# Nanobody edits against a Flavobacterium RelE/ParE family toxin

Target, a type II toxin-antitoxin system RelE/ParE family toxin from an unclassified Flavobacterium: MRYKSFIENLAKEDLREAVKWYDLQQIGLGKKFLATVKKTINQLKSYPDIAQIRYYEVHTAVMEVYPYLIHYYVDPAIKTIIIIGILHTSRDTSIWDKRK

Starting nanobody (VHH): QVQLVESGGGLVQAGGSLRLSCAASERSSSIYYMGWFRQAPGKEREFVAAILWEDGVTDYADSVKGRFTISRDNNKNTISLQMNSLKPEDTAVYYCAAQLDYYVDNIFGEDYHWGQGTQVTVSS

The site is a largely helical face of the target, running from Lys12 to Asn42, with Ile7 on a strand and Gln26 and Ile27 in a loop. It mixes hydrophobic residues (Leu15, Val19, Leu24, Ile27, Leu34, Ile41) with basic ones (Lys12, Arg16, Lys20, Lys31, Lys38) and the acidic Asp23. The binder's CDR1 and CDR2 start out over the region from Val19 to Ile27, while CDR3 spans the surface from Arg16 to Ile41. Residues are numbered sequentially along each chain, not by an antibody scheme.

All structures and outcomes here reflect how a predictive model sees the interface, and none is a laboratory measurement. Each design is compared with the working design, the best one up to that point.

## CDR2 and CDR3 at the target's lysines

When Y112W is applied in CDR3, contact with the target should weaken. The binder's Tyr112 lies against target Lys31, whereas the tryptophan variant cannot be placed on the target with confidence. An aromatic ring suits the aliphatic stem of a lysine, but the larger indole may not fit here, or the hydroxyl may be missed. Tyr112 stays.

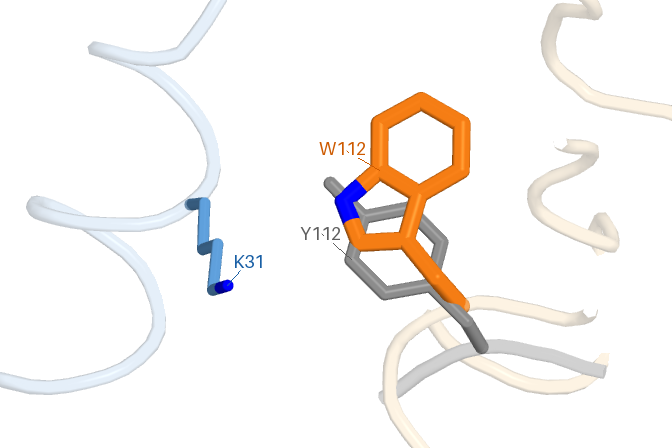
Close-up of Y112W beside target Lys31, with the old side chain in gray, the new one in orange and target residues in blue. Dashes in these pictures mark polar contacts in a single prediction; some don't hold up in repeat predictions, and the text doesn't count them.

With D55E in CDR2, predicted binding improves. The binder's Asp55 forms a salt bridge with target Lys20. Glutamate keeps that bridge and also rests against Lys20 and Leu24, so its extra methylene probably adds nonpolar contact at no cost in charge pairing. In CDR3, Asp105 replaces Asp101 as the partner of target Arg16, which may also contribute. The D55E variant becomes the working design.

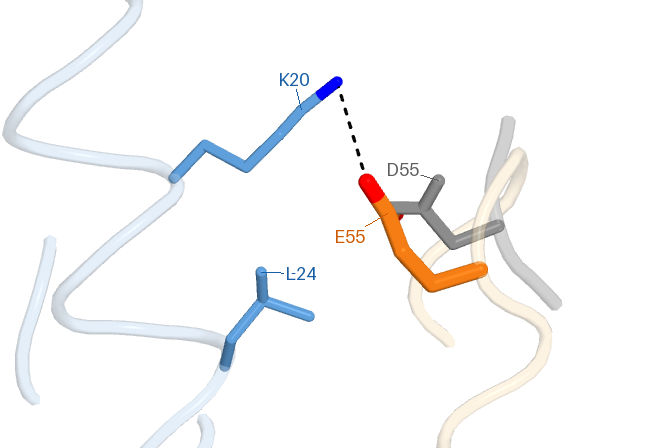
Close-up of D55E with target Lys20 and Leu24.

The F108Q variant, edited in CDR3, is predicted to bind less strongly than the working design. The binder's Phe108 covers target Lys38 and Ile41, and with glutamine the model finds no reliable binding arrangement. A flexible polar amide is probably a poor substitute for a ring on this nonpolar surface. Phe108 is retained.

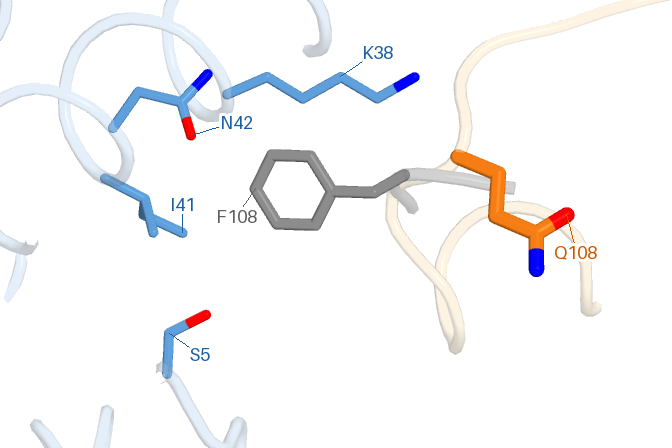
Close-up of F108Q with target Ser5, Lys38, Ile41 and Asn42.

## CDR1 and CDR2 around Asp23 and Ile27

When L52V is applied in CDR2, contact with the target should weaken sharply. The binder's Leu52 sits against target Asp23, Leu24 and Ile27, where a helix gives way to a loop. The placement of the valine variant is uncertain. Valine is also hydrophobic but has one carbon fewer, and it may be too small to span this patch.

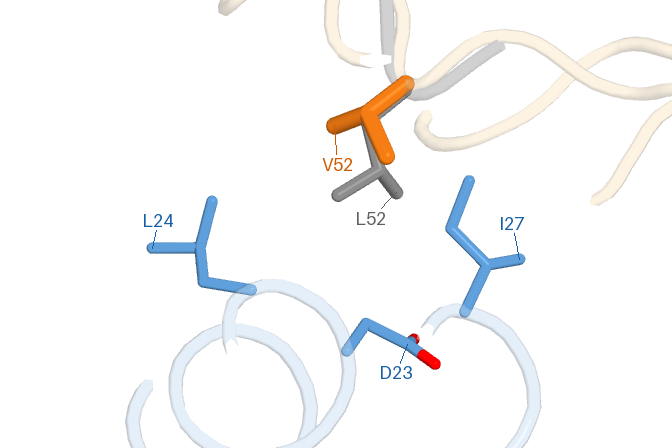
Close-up of L52V, with the variant laid onto the earlier design's pose, showing target Asp23, Leu24 and Ile27.

With L52F, modelled binding weakens, and again no dependable complex emerges. Phenylalanine offers more nonpolar surface than leucine, but its broad, rigid ring may crowd the target's Asp23, Leu24 and Ile27. Hydrophobicity alone does not appear to be enough at this position, and the working design keeps Leu52.

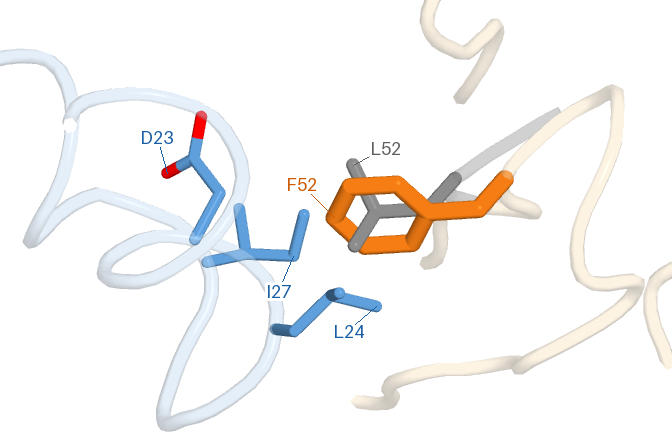
Close-up of L52F with target Asp23, Leu24 and Ile27.

In CDR1, the Y33I variant is expected to bind more strongly than the working design. The binder's Tyr33 leans on target Ile27, while isoleucine only grazes Asp23 and Ile27. Direct contact therefore does not explain the gain, although removing a bulky ring might let neighboring residues settle more comfortably. Y33I is carried forward alongside D55E.

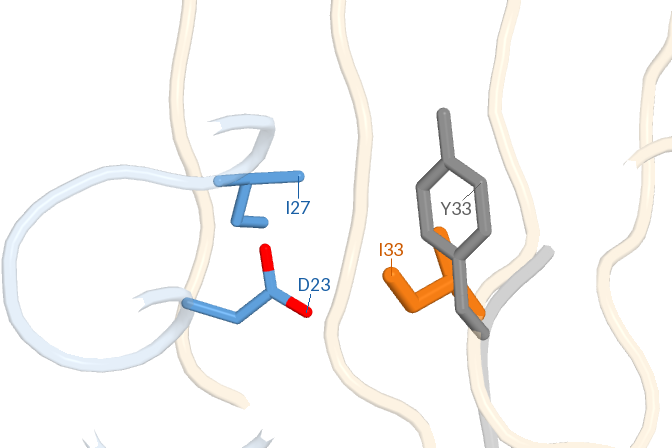
Close-up of Y33I with target Asp23 and Ile27.

When Y32K is applied next door, contact with the target should weaken greatly. The binder's Tyr32 lies across target Val19, Lys20 and Asp23 and hydrogen-bonds to Asp23. The lysine variant has no well-defined position on the target. Lysine could in principle pair with Asp23, but it gives up the ring and brings positive charge near Lys20, and either could account for the loss. Tyr32 remains.

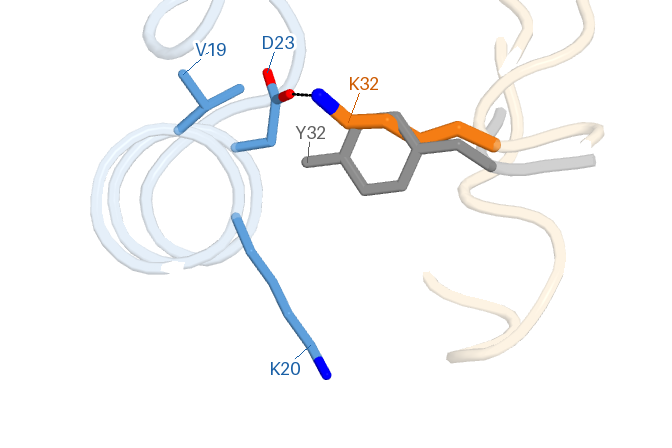
Close-up of Y32K with target Val19, Lys20 and Asp23.

With I33T, predicted binding holds about steady. The slight contact of the binder's Ile33 with target Asp23 and Ile27 disappears, and threonine makes no consistent contact of its own. This supports the idea that the earlier gain comes from losing tyrosine's bulk more than from anything isoleucine touches. The working design keeps Ile33.

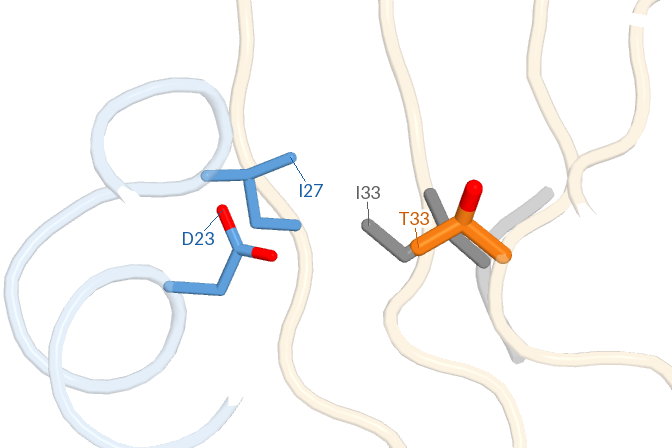
Close-up of I33T with target Asp23 and Ile27.

In CDR2, the D59Y variant is predicted to bind less strongly than the working design. The binder's Asp59 rests on target Ile27. Tyrosine reaches both Gln26 and Ile27 and hydrogen-bonds to the backbone of Asp23. Around it, binder Ile33 and Phe47 gain contact with Ile27, while Ala50 loses it and Phe108 leaves target Ile41. The ring may be making its new contacts at the expense of the overall fit, and Asp59 stays.

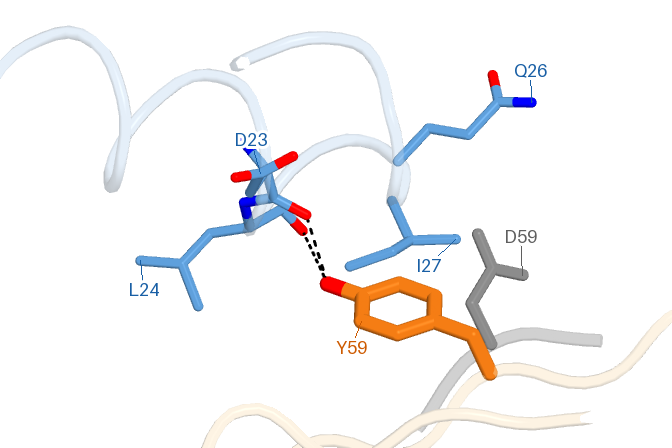
Close-up of D59Y with target Asp23, Leu24, Gln26 and Ile27.

## The Arg16 helix and the Ile27 loop

When Y103N is applied in CDR3, contact with the target should weaken. In the working design, the binder's Tyr103 covers target Val19 and Leu34, a role that Tyr102 fills in the starting model. Asparagine leaves that pair and only brushes Arg16. Binder Asp101 and Val104 also lose their contacts with Arg16, and Tyr32 loses Lys20, although Ile33 gains Ile27. The ring probably both covers a hydrophobic patch and helps position the loop, and it is retained.

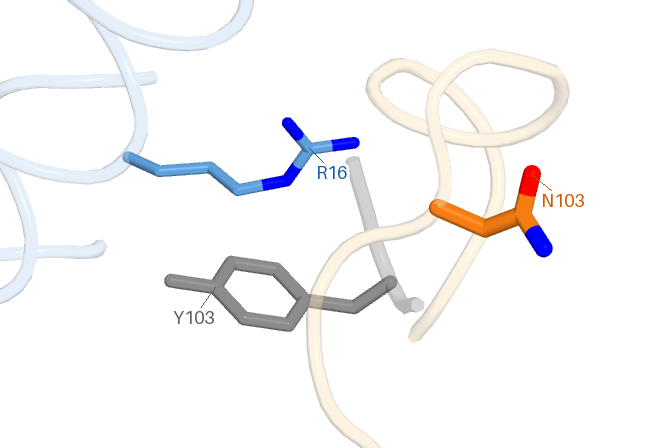
Close-up of Y103N, with the old binder laid onto the new pose, showing target Arg16.

With D59L, computed binding falls steeply. Leucine might seem a natural partner for target Ile27, which the binder's Asp59 touches, yet the variant yields no trustworthy complex. Leucine and aspartate have similar shapes, so the result suggests that the carboxylate itself matters. The working design is unchanged.

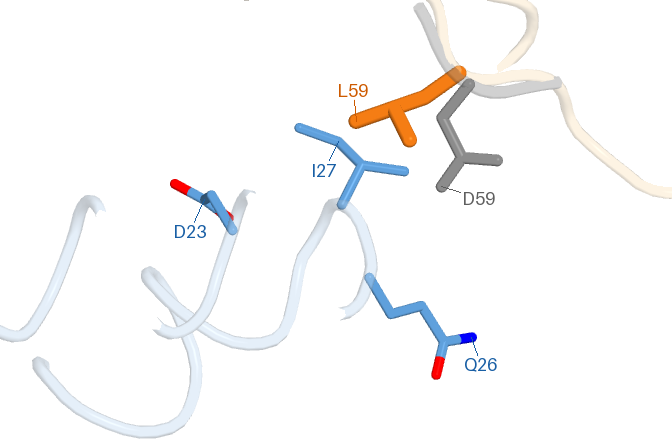
Close-up of D59L with target Asp23, Gln26 and Ile27.

The L52K variant is expected to bind far less strongly than the working design. The contacts of binder Leu52 with target Asp23, Leu24 and Ile27 give way to an unresolved binding arrangement. Any attraction to Asp23 is probably outweighed by placing a charge against Leu24 and Ile27, not far from Lys20. The edit is dropped.

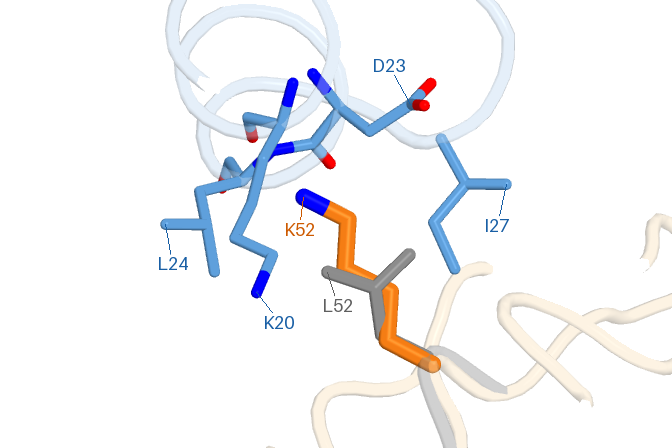
Close-up of L52K, with the variant laid onto the earlier design's pose, showing target Lys20, Asp23, Leu24 and Ile27.

When D105Y is applied in CDR3, contact with the target should weaken. The binder's Asp105 forms a salt bridge with target Arg16, whereas tyrosine lies along Lys12 and Arg16 and hydrogen-bonds to Arg16. Binder Asp101 takes over the salt bridge but loses its backbone hydrogen bond to Arg16. Val104 comes off target Leu15 and Glu55 off Leu24, while Ile33 gains Ile27. A small acid appears to suit this basic stretch better than a ring, so Asp105 stays.

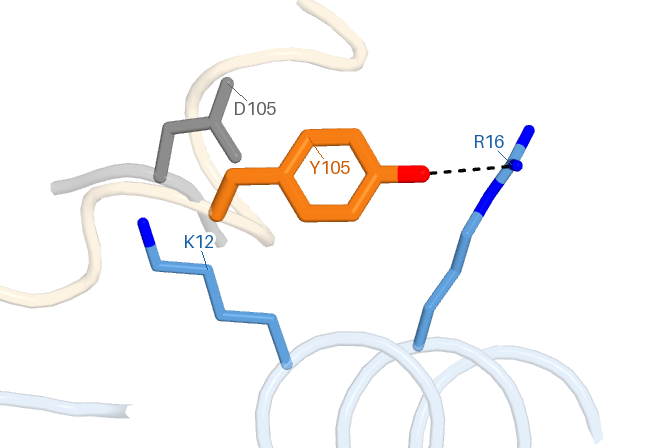
Close-up of D105Y with target Lys12 and Arg16.

With V104E, predicted binding weakens. The binder's Val104 nestles against target Leu15 and Arg16, but glutamate finds no steady partner despite the nearby positive charges. The loop rearranges: Tyr103 picks up target Lys12 and Arg16, Asp101 trades its backbone hydrogen bond to Arg16 for a salt bridge, and Ile107 loses target Leu34. This position probably needs a nonpolar side chain to sit on Leu15, and Val104 is kept.

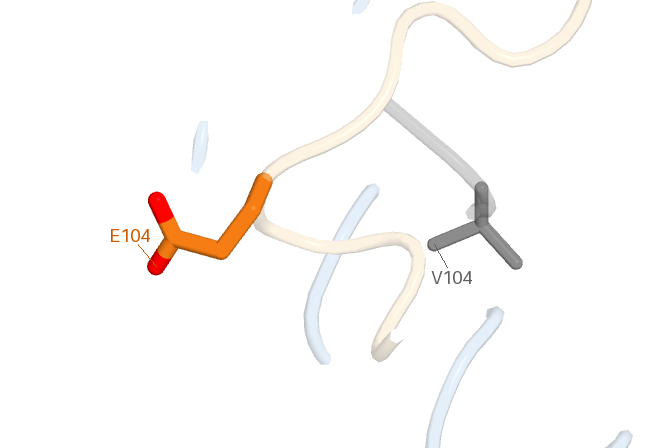
Close-up of V104E, with the old binder laid onto the new pose and no target residue near enough to be drawn.

## From Leu24 to the Lys31 helix

In CDR2, the L52I variant is predicted to bind more strongly than the working design. Isoleucine touches the same target residues as leucine, namely Asp23, Leu24 and Ile27, and elsewhere binder Asp111 loses its salt bridge with target Lys31. These contacts do not explain the improvement. Isoleucine may simply fit more closely, since it keeps leucine's volume, which valine lacks, while branching nearer the backbone. L52I joins the working design.

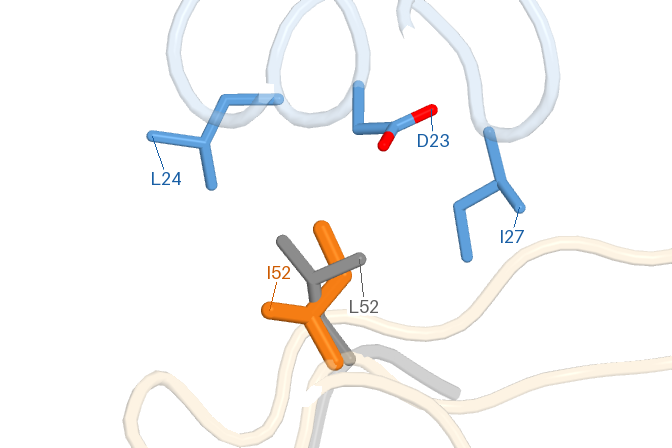
Close-up of L52I with target Asp23, Leu24 and Ile27.

When D59R is applied, contact with the target should weaken severely. In the current working design, the binder's Asp59 both touches target Ile27 and hydrogen-bonds to its backbone. The arginine variant cannot be positioned reliably. Arginine is much longer, reverses the charge and cannot accept such a bond through its side chain. Together with the tyrosine and leucine results, this suggests a need for a short acidic group, and Asp59 remains.

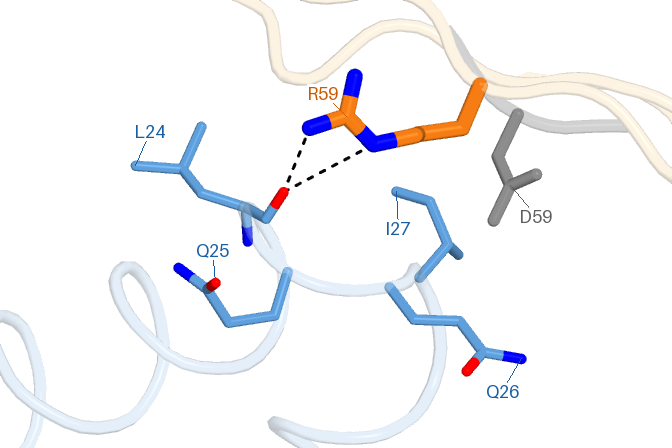
Close-up of D59R with target Leu24, Gln25, Gln26 and Ile27.

With D111F in CDR3, modelled binding is about unchanged. The binder's Asp111 now only skims target Lys31, Leu34 and Lys38. Phenylalanine settles against Lys31 and Leu34, and binder Glu54 regains a salt bridge with target Lys20. The added contacts bring no clear predicted benefit, which suggests a tolerant position, and the edit is not adopted.

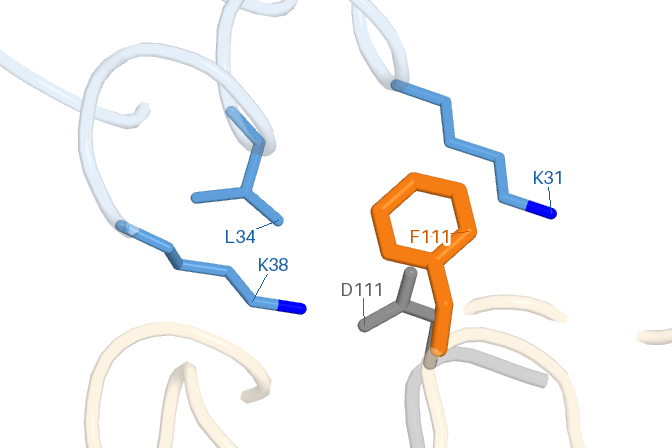
Close-up of D111F with target Lys31, Leu34 and Lys38.

## The resulting complex

The best design overall carries Y33I/L52I/D55E. It is predicted to bind far better than the starting nanobody, although confidence in its modelled interface is only moderate.

Final sequence: QVQLVESGGGLVQAGGSLRLSCAASERSSSIYIMGWFRQAPGKEREFVAAIIWEEGVTDYADSVKGRFTISRDNNKNTISLQMNSLKPEDTAVYYCAAQLDYYVDNIFGEDYHWGQGTQVTVSS

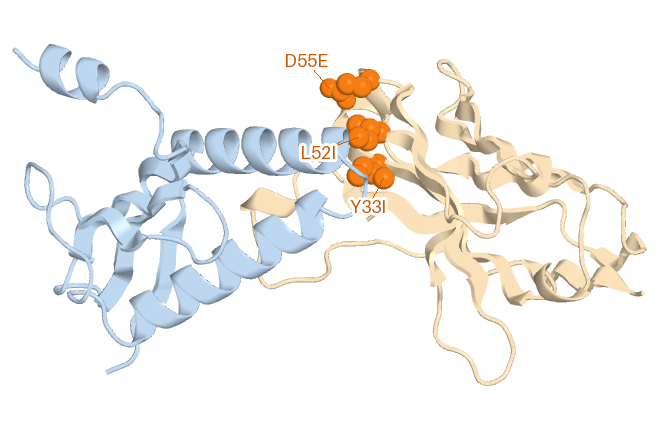
The whole final complex, with the target in pale blue, the binder in pale orange and the side chains that differ from the start as orange spheres.

## What the target wants from a binder

Around the target's Asp23, Leu24 and Ile27, the predictions favor a closely sized aliphatic side chain at binder position 52, with isoleucine ahead of leucine. Binder Ala50 and Val57 flank it on Ile27 and Leu24. The predictions also favor Tyr32, which covers target Val19 and Lys20 and hydrogen-bonds to Asp23, and a short acid at position 59, against the Ile27 backbone. Glutamate is preferred over aspartate at position 55, where it pairs with Lys20 and reaches Leu24.

Along CDR3, the predictions favor nonpolar side chains on the target's hydrophobic residues and lysine stems: Tyr103 on Val19 and Leu34, Val104 on Leu15, Phe108 on Lys38 and Ile41, and Tyr112 on Lys31. Binder Ile107 also lies on this surface, at Ile7, Leu34 and Lys38, but is untested. An acid is favored at position 105, which pairs with target Arg16 in earlier models and with Lys12 in the final one. Position 33 does similarly with isoleucine or threonine, and position 111 with aspartate or phenylalanine.

The predictions argue most strongly against positive charge at binder positions 32, 52 and 59, valine at 52 and leucine at 59. They also disfavor the small or flexible polar replacements tried at 103, 104 and 108, and bulky rings at 33, 52, 59 and 105, as well as tryptophan at 112. Across this site, side chains matched to their spot in size and polarity are predicted to do better than those that merely add contacts.